The target is a GAF domain-containing protein from Actinokineospora, possibly a single domain of it.

Target sequence: MDIHTTHHDRRTPFDGGLGWTPTGVLAGVAAGSGRDDHQAEIARYDLGNPELLAHLDAAAARAVTALAARASLISVVVDTAARVLAAAGPITDVVGPPAADLCARVVEIGSHSVVDRAHSCLGVPLRSPWGHVLGAFCVVDTGAREFGDAELDWLTRAAGNAATVLQFYRDAR

Starting minibinder sequence: MSEARERLEALLEAVQDGEISIEEFYEALQDPEIKRAFLRFATEVPDEDLQRIFEELVIVYQERRR

The two are predicted to dock like this:
């Protein structure tokens, strides 16, 4: 409950460009000192490259199998929204606001996050070698499922590898 | 297993063993077939020792700009 970002502050936007959205991360990133740095970093990646997307699809598919999860997704924050780069499993059944909120939360706090409500979700940061948290690698399951240290460790390693793949599409001109 | 995959795995083992440097591994990745094999391999199996090599490689790659 405490990690569910959709329940956070309900304050109205006010002067200064602060926008409050259900995805917390966008508001937090916009308010934080790292917003411009994040936008500048993300702009360096060729996120539409079909070879990149195929590699990330393979990583997402591997996570579903390895963790016996219902679905997985790899997302980055672009502008004010989470952009799904890859997904595996029956996405329409499980992927929605809780998974989007999880991606936003992971980027905001820079560490893993778990949602334990209608869907059990584990998300870990996609971290560049220079410390930028670009987005999240998430797995989702139906019902109550506890993600333990082994699942967290596995997904953290997979996210590191996915972040490595992303670097080969950074500054592609 | 493809020939490119076999060569990649040998290169990774050589880097892990210190028989070649990370820079030499980077040079090997200039072969497009080896690079493709590497990127596919990186999505398949998380490994703590390989993770460090991947991070070092990315730094060299970005410094060299290709």
């Amino acid at each position: 409950m405490d990690i569910h970002t959709t329940h956070h502050d309900r304050r109205t936007p006010f002067d200064g460009g602060l926008g409050w959205t259900p995805t917390g991360v966008l508001a937090g990133v916009a308010a934080g000192s790292g917003r411009d740095d994040h936008q500048a970093e993300i702009a360096r990646y060729d996120l539409g490259n079909p070879e990149l997307l195929a590699h990330l699809d393979a990583a997402a598919a591997r996570a579903v199998t390895a963790l016996a999860a219902r679905a997985s997704l790899i997302s980055v924050v672009v502008d004010t929204a989470a952009r799904v780069l890859a997904a595996a499993g029956p996405i329409t059944d499980v992927v929605g606001p809780p998974a989007a909120d999880l991606c936003a939360r992971v980027v905001e706090i820079g560490s893993h996050s778990v949602v334990d409500r209608a869907h059990s979700c584990l998300g870990v940061p996609l971290r560049s070698p220079w410390g930028h948290v670009l987005g999240a690698f998430c797995v989702v399951d139906t019902g109550a499922r506890e993600f333990g240290d082994a699942e967290l460790d596995w997904l953290t390693r997979a996210a590191g590898n996915a972040a490595t793949v992303l670097q080969f599409y950074r500054d592609a001109r | 297993m493809s020939e490119a995959r076999e060569r990649l795995e040998a290169l990774l083992e050589a880097v892990q063993d210190g028989e070649i440097s990370i820079e030499e591994f980077y040079e090997a990745l200039q072969d497009p077939e080896i690079k493709r094999a590497f990127l596919r391999f990186a999505t398949e199996v998380p490994d703590e020792d390989l993770q460090r090599i991947f991070e070092e490689l990315v730094i060299v790659y970005q410094e060299r700009r290709r």

All structures and binding outcomes here are computed predictions, and none was measured.

## Mutant 1: K35→L

Binder K35, in helix 3, lies against target F168. The computed result of K35→L is tighter binding. Leucine keeps this contact, and the backbone of binder T43 gains a hydrogen bond to target R62. An uncharged, greasy side chain probably suits the phenyl ring better than lysine does. This mutant becomes the parent sequence.

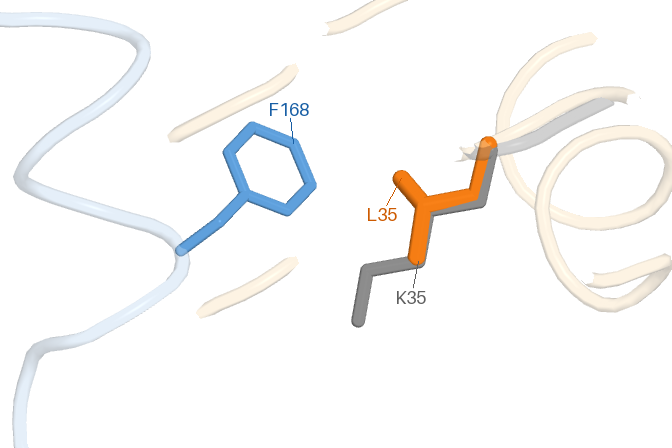
K35→L beside target F168, with the old side chain gray, the new one orange and target residues blue. Dashes in these pictures mark polar contacts in a single prediction; only those that persist from model to model count as bonds in the text.

## Mutant 2: Q51→H

Binder Q51, in helix 4, touches target R157 and hydrogen-bonds to its backbone. Relative to the parent sequence, Q51→H makes a poorer predicted binder. Histidine meets target G160 instead, and the T43 bond to target R62 disappears. The rigid ring may be unable to reach the backbone as glutamine does.

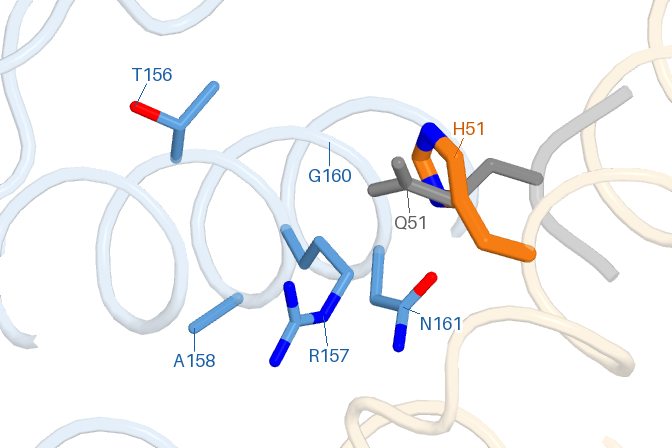
Q51→H near target R157, G160 and N161.

## Mutant 3: F54→S

Binder F54, in helix 4, rests on target N161 and T164. The binder bearing F54→S is predicted to hold the target less well than the parent sequence. Serine reaches only T164, and binder L57, V58 and Q62 also lose contacts, suggesting that the ring helps seat the helix.

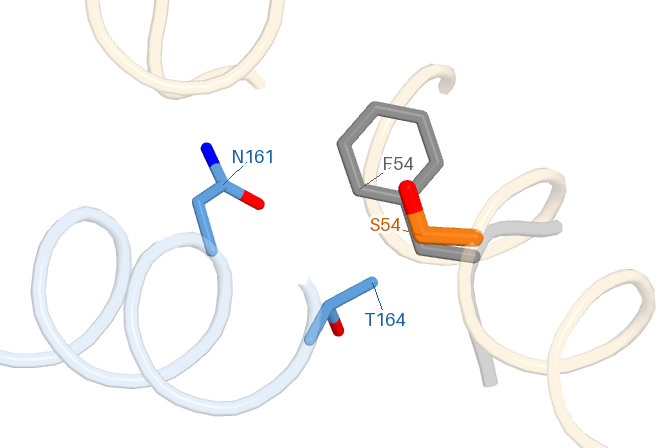
F54→S with target N161 and T164.

## Mutant 4: F54→T

Threonine now replaces the same ring over target N161 and T164. Binding is computed to be weaker. T54 touches only T164 while the other contacts persist, so losing the ring's own coverage appears costly enough.

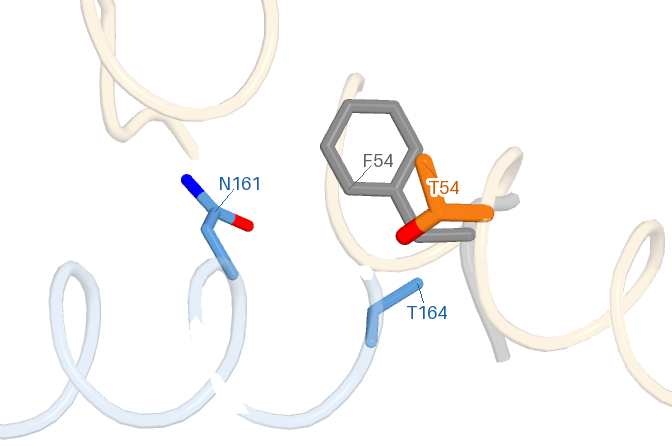
F54→T with target N161 and T164.

## Mutant 5: L39→Q

Binder L39, in helix 3, nestles among target H55, V165, F168 and Y169. L39→Q yields a poorer predicted binder than the parent sequence. Glutamine hydrogen-bonds to H55 and Y169 but leaves V165 and F168. The new bonds probably cannot repay the lost hydrophobic packing.

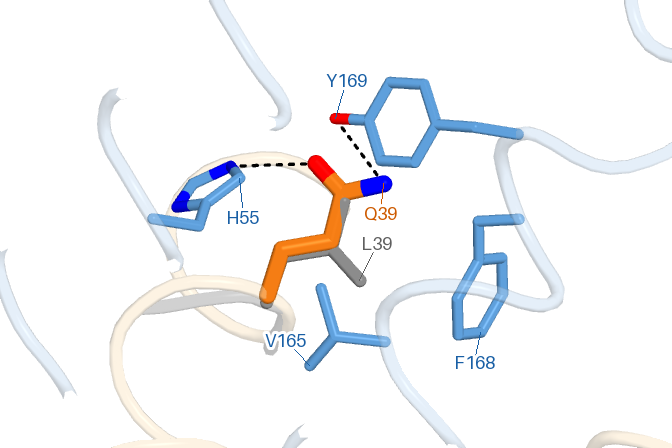
L39→Q among target H55, V165, F168 and Y169.

## Mutant 6: A42→E

Binder A42, in helix 3, makes a backbone hydrogen bond to target N161. With A42→E, the binder is expected to stick far less well. Glutamate keeps the bond and presses against target N161, T164 and V165, while binder F54 loses N161 and binder P46 loses target W154 and R157. A long, charged side chain likely crowds this spot.

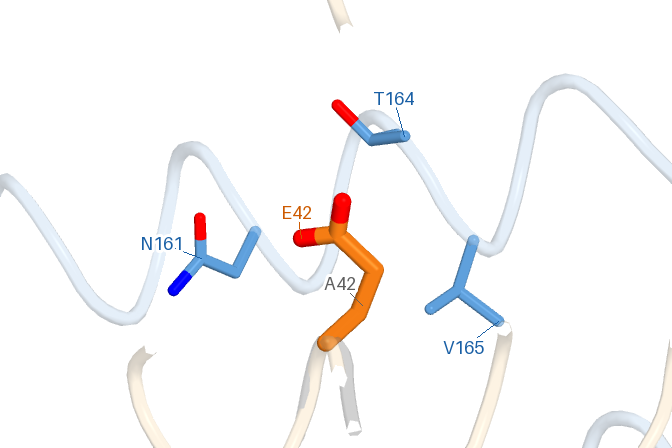
A42→E beside target N161, T164 and V165.

## Mutant 7: E44→M and Q62→E

Binder E44, ending helix 3, touches target R62. Binder Q62, in helix 4, contacts target W130 and hydrogen-bonds to the Q167 backbone. Much weaker binding is computed for E44→M with Q62→E. The M44 backbone bonds to target R62, which binder T43 releases. E62 keeps W130 but trades the Q167 bond for a salt bridge to target R170. Either substitution could be responsible.

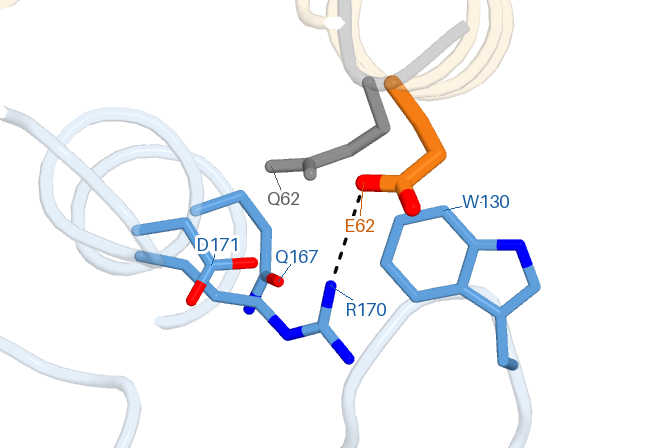
Q62→E near target W130, Q167 and R170.

## Mutant 8: Y61→N

Binder Y61, in helix 4, leans on target F168. Against the parent sequence, Y61→N gives a far poorer predicted binder. The mutant cannot be placed reliably on the target, so its contacts are unknown. Small, polar asparagine presumably cannot replace the packing between aromatic rings.

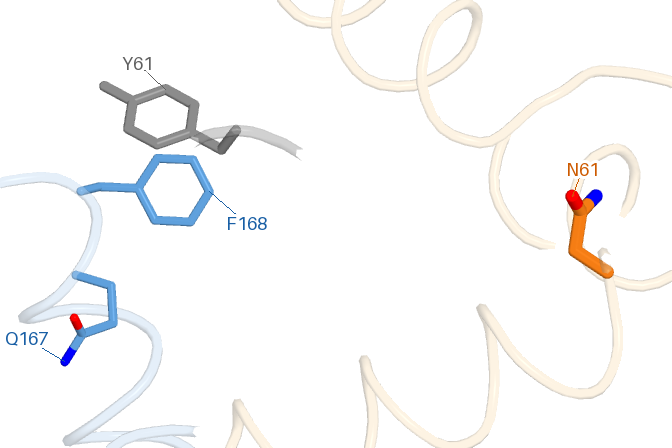
Y61→N, laid onto the parent's pose, near target Q167 and F168.

## Mutant 9: F54→S and V58→I

Binder F54 covers target N161 and T164, and binder V58, a turn further along, touches target P129, W130, T164 and Q167. The mutant carrying F54→S and V58→I is predicted to bind far worse than the parent sequence. Serine again reaches only T164, and isoleucine exchanges W130 for target F168. The loss is larger than with F54→S alone, hinting that extra bulk at binder position 58 is unwelcome, at least alongside serine.

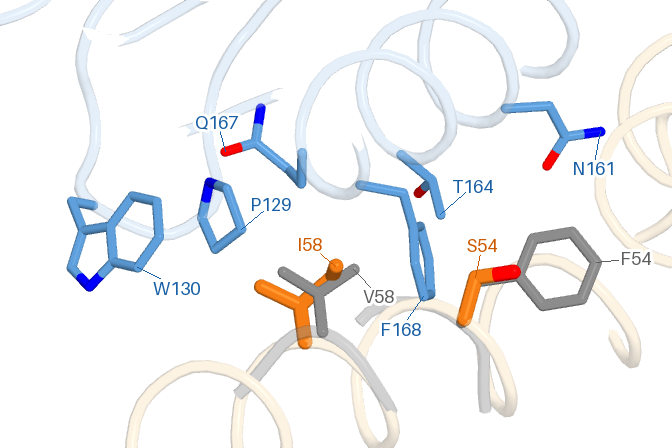
F54→S and V58→I against target P129, W130, N161, T164, Q167 and F168.

## Mutant 10: L39→R

Arginine replaces the leucine enclosed by target H55, V165, F168 and Y169. The computed binding is much weaker, and no dependable bound arrangement emerges. As with glutamine, a polar group seems ill-suited to this largely hydrophobic site, and burying a charge would cost more.

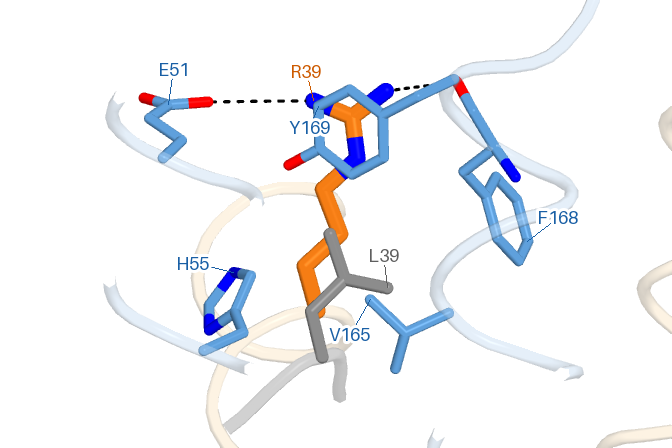
L39→R near target H55, V165, F168 and Y169.

## Mutant 11: A42→T and Q62→M

Binder A42 bonds through its backbone to target N161, while binder Q62 meets target W130 and the Q167 backbone. Together, A42→T and Q62→M make a far poorer predicted binder, whose position on the target is uncertain. Crowding by threonine would agree with A42→E, but neither substitution is tested alone.

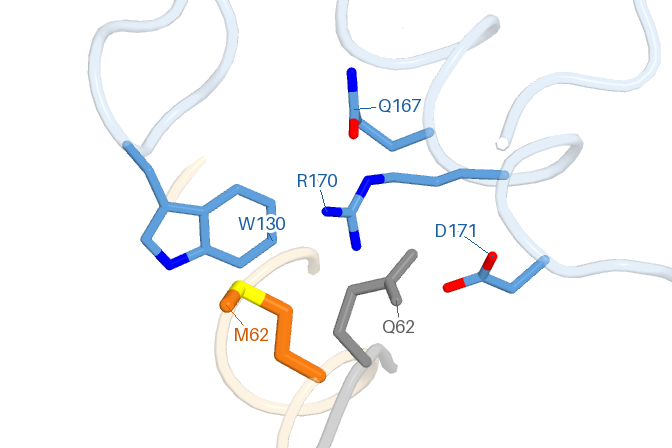
Q62→M, laid onto the parent's pose, near target W130, Q167 and R170.

## Mutant 12: L57→M

Binder L57, in helix 4, touches target F168. The binder bearing L57→M is expected to stick about as well as the parent sequence. Methionine keeps the contact, suggesting that either hydrophobic side chain serves here. The parent sequence retains leucine.

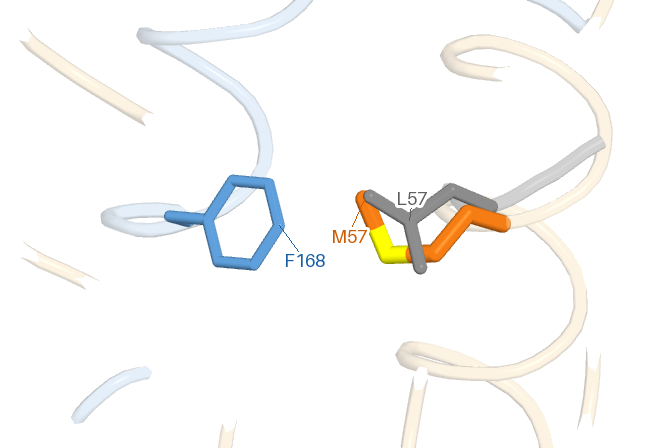
L57→M beside target F168.

## Mutant 13: Q51→I

Isoleucine replaces the glutamine that touches target R157 and bonds to its backbone. Weaker binding is computed. I51 still meets R157, but its side chain cannot hydrogen-bond. Histidine also lost this bond, which points to it as glutamine's likely contribution.

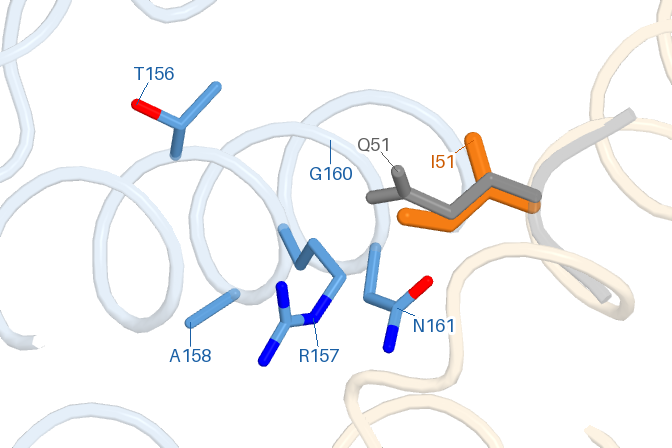
Q51→I near target R157, G160 and N161.

## Mutant 14: E44→D

Binder E44 lies against target R62. Shortening it with E44→D makes a much poorer predicted binder than the parent sequence. Aspartate forms a salt bridge with R62, while the backbone of binder T43 loses its bond to that arginine. These contacts do not readily explain so large a loss.

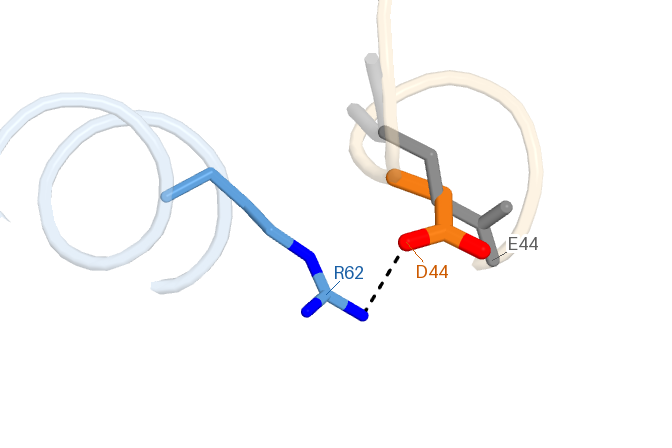
E44→D beside target R62.

## Mutant 15: F54→D

Aspartate replaces the ring spanning target N161 and T164. This binder is predicted to hold the target far less well, and its placement is unresolved. The substitution removes a broad nonpolar surface and probably puts a charge where it is poorly solvated.

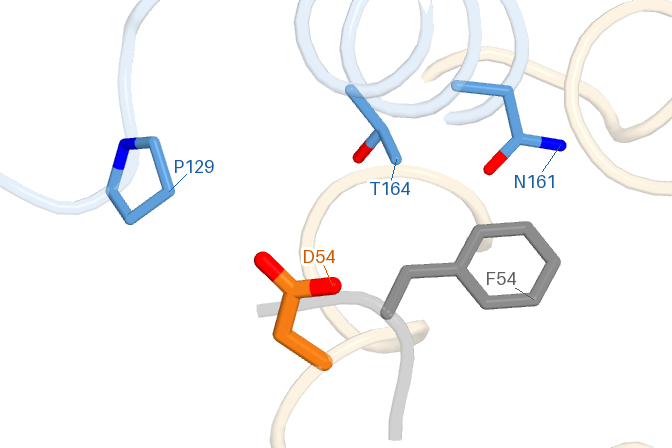
F54→D, laid onto the parent's pose, near target P129, N161 and T164.

## Mutant 16: L50→A and V58→A

Binder L50, in helix 4, has no consistent target contact, whereas binder V58 touches target P129, W130, T164 and Q167. Tighter binding is computed for L50→A with V58→A. A50 stays clear of the target, and binder A58 meets target Q167 and F168. In the binder's loop, V45 takes over target W154 and R157 from P46, and binder A42 loses its bond to target N161. Smaller side chains may let helix 4 settle differently, though neither can be credited alone. Both enter the parent sequence.

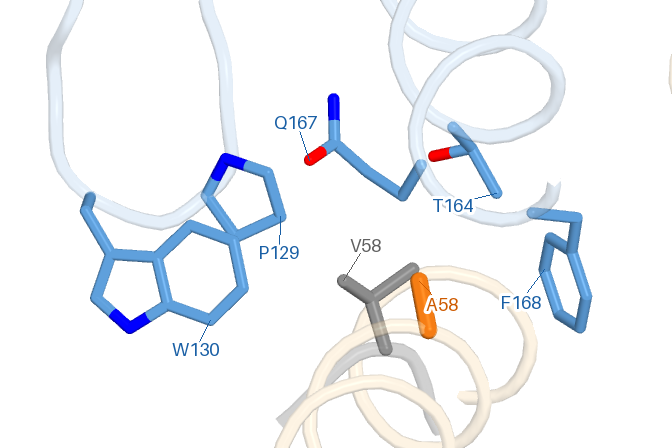
V58→A among target P129, W130, T164, Q167 and F168.

## Mutant 17: Q62→L

Binder Q62 now touches target W130 and R170, hydrogen-bonding to R170 and the Q167 backbone. Relative to the new parent sequence, Q62→L makes a better predicted binder. Leucine gives up those bonds and fits against target W130, Q167 and F168, where the aromatic rings plausibly reward a hydrophobic partner. In helix 3, binder R36 gains a salt bridge to target E51 and binder R40 bonds to target H55, while binder T43 and E44 release target R62. The substitution is carried forward.

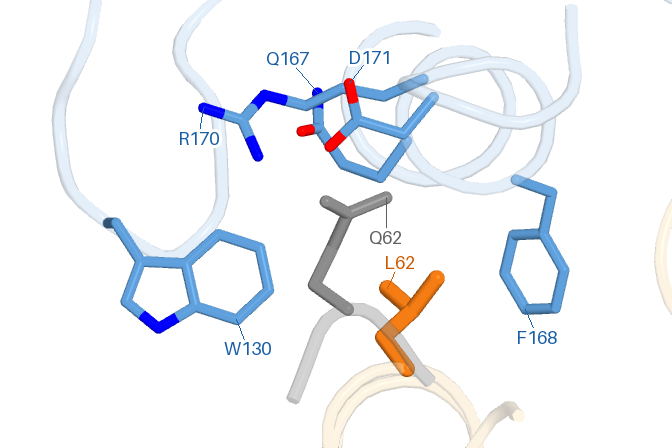
Q62→L near target W130, Q167, F168 and R170.

## Mutant 18: F54→Y

F54→Y adds a hydroxyl to the binder ring lying over target N161 and T164. The mutant is expected to stick far less well than the parent sequence. Tyrosine touches only T164, and binder R40 leaves target H55. The site may have no room or partner for the hydroxyl, so aromatic character alone seems insufficient.

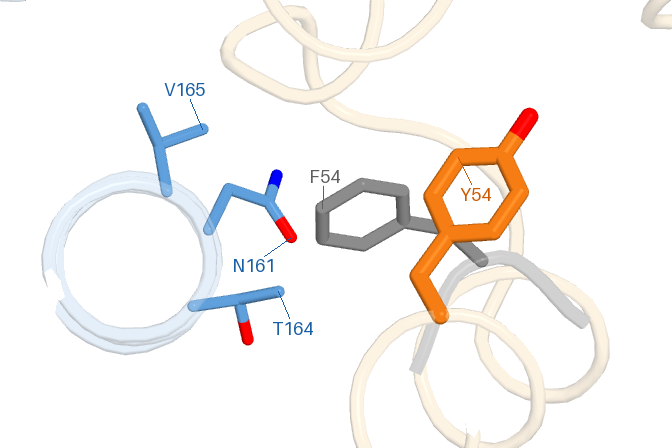
F54→Y near target N161, T164 and V165.

## Final design and target preferences

The best design is mutant 17, which combines K35→L, L50→A, V58→A and Q62→L and is predicted to bind far better than the starting minibinder.

Final sequence: MSEARERLEALLEAVQDGEISIEEFYEALQDPEILRAFLRFATEVPDEDAQRIFEELAIVYLERRR

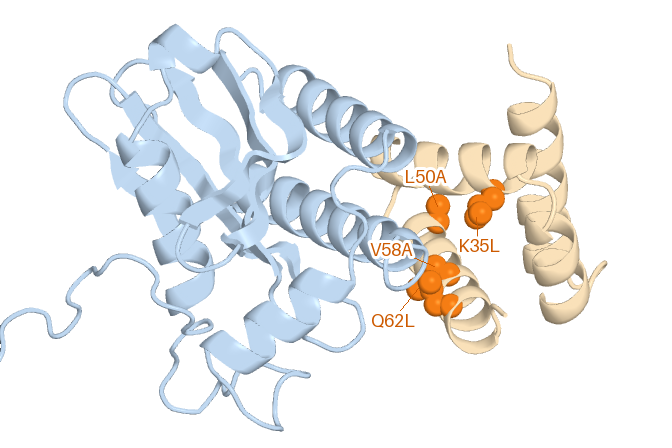
The final complex, with the target pale blue, the binder pale orange and side chains that differ from the start as orange spheres.

The predictions favor a hydrophobic surround for target F168, supplied by binder L35, L39, A58, Y61 and L62. Leucine suits binder position 39, against target H55, V165 and Y169, and position 62, against target W130. Binder position 61 prefers its aromatic ring to asparagine, and position 54 prefers phenylalanine, over target N161 and T164, to every replacement tried.

Small side chains appear favored at binder positions 42 and 58, although position 58 changed only alongside other substitutions. Binder V45 covers target W154, R157 and A158. Among polar residues, the predictions favor binder Q51, which bonds to target N161 and the R157 backbone, and glutamate over aspartate at binder position 44.

The changes to avoid are polar or charged replacements at binder positions 39, 54 and 61, even tyrosine at 54, and a long acidic side chain at 42. New hydrogen bonds and salt bridges do not by themselves improve predicted binding, and this target appears to reward well-fitted nonpolar contact more.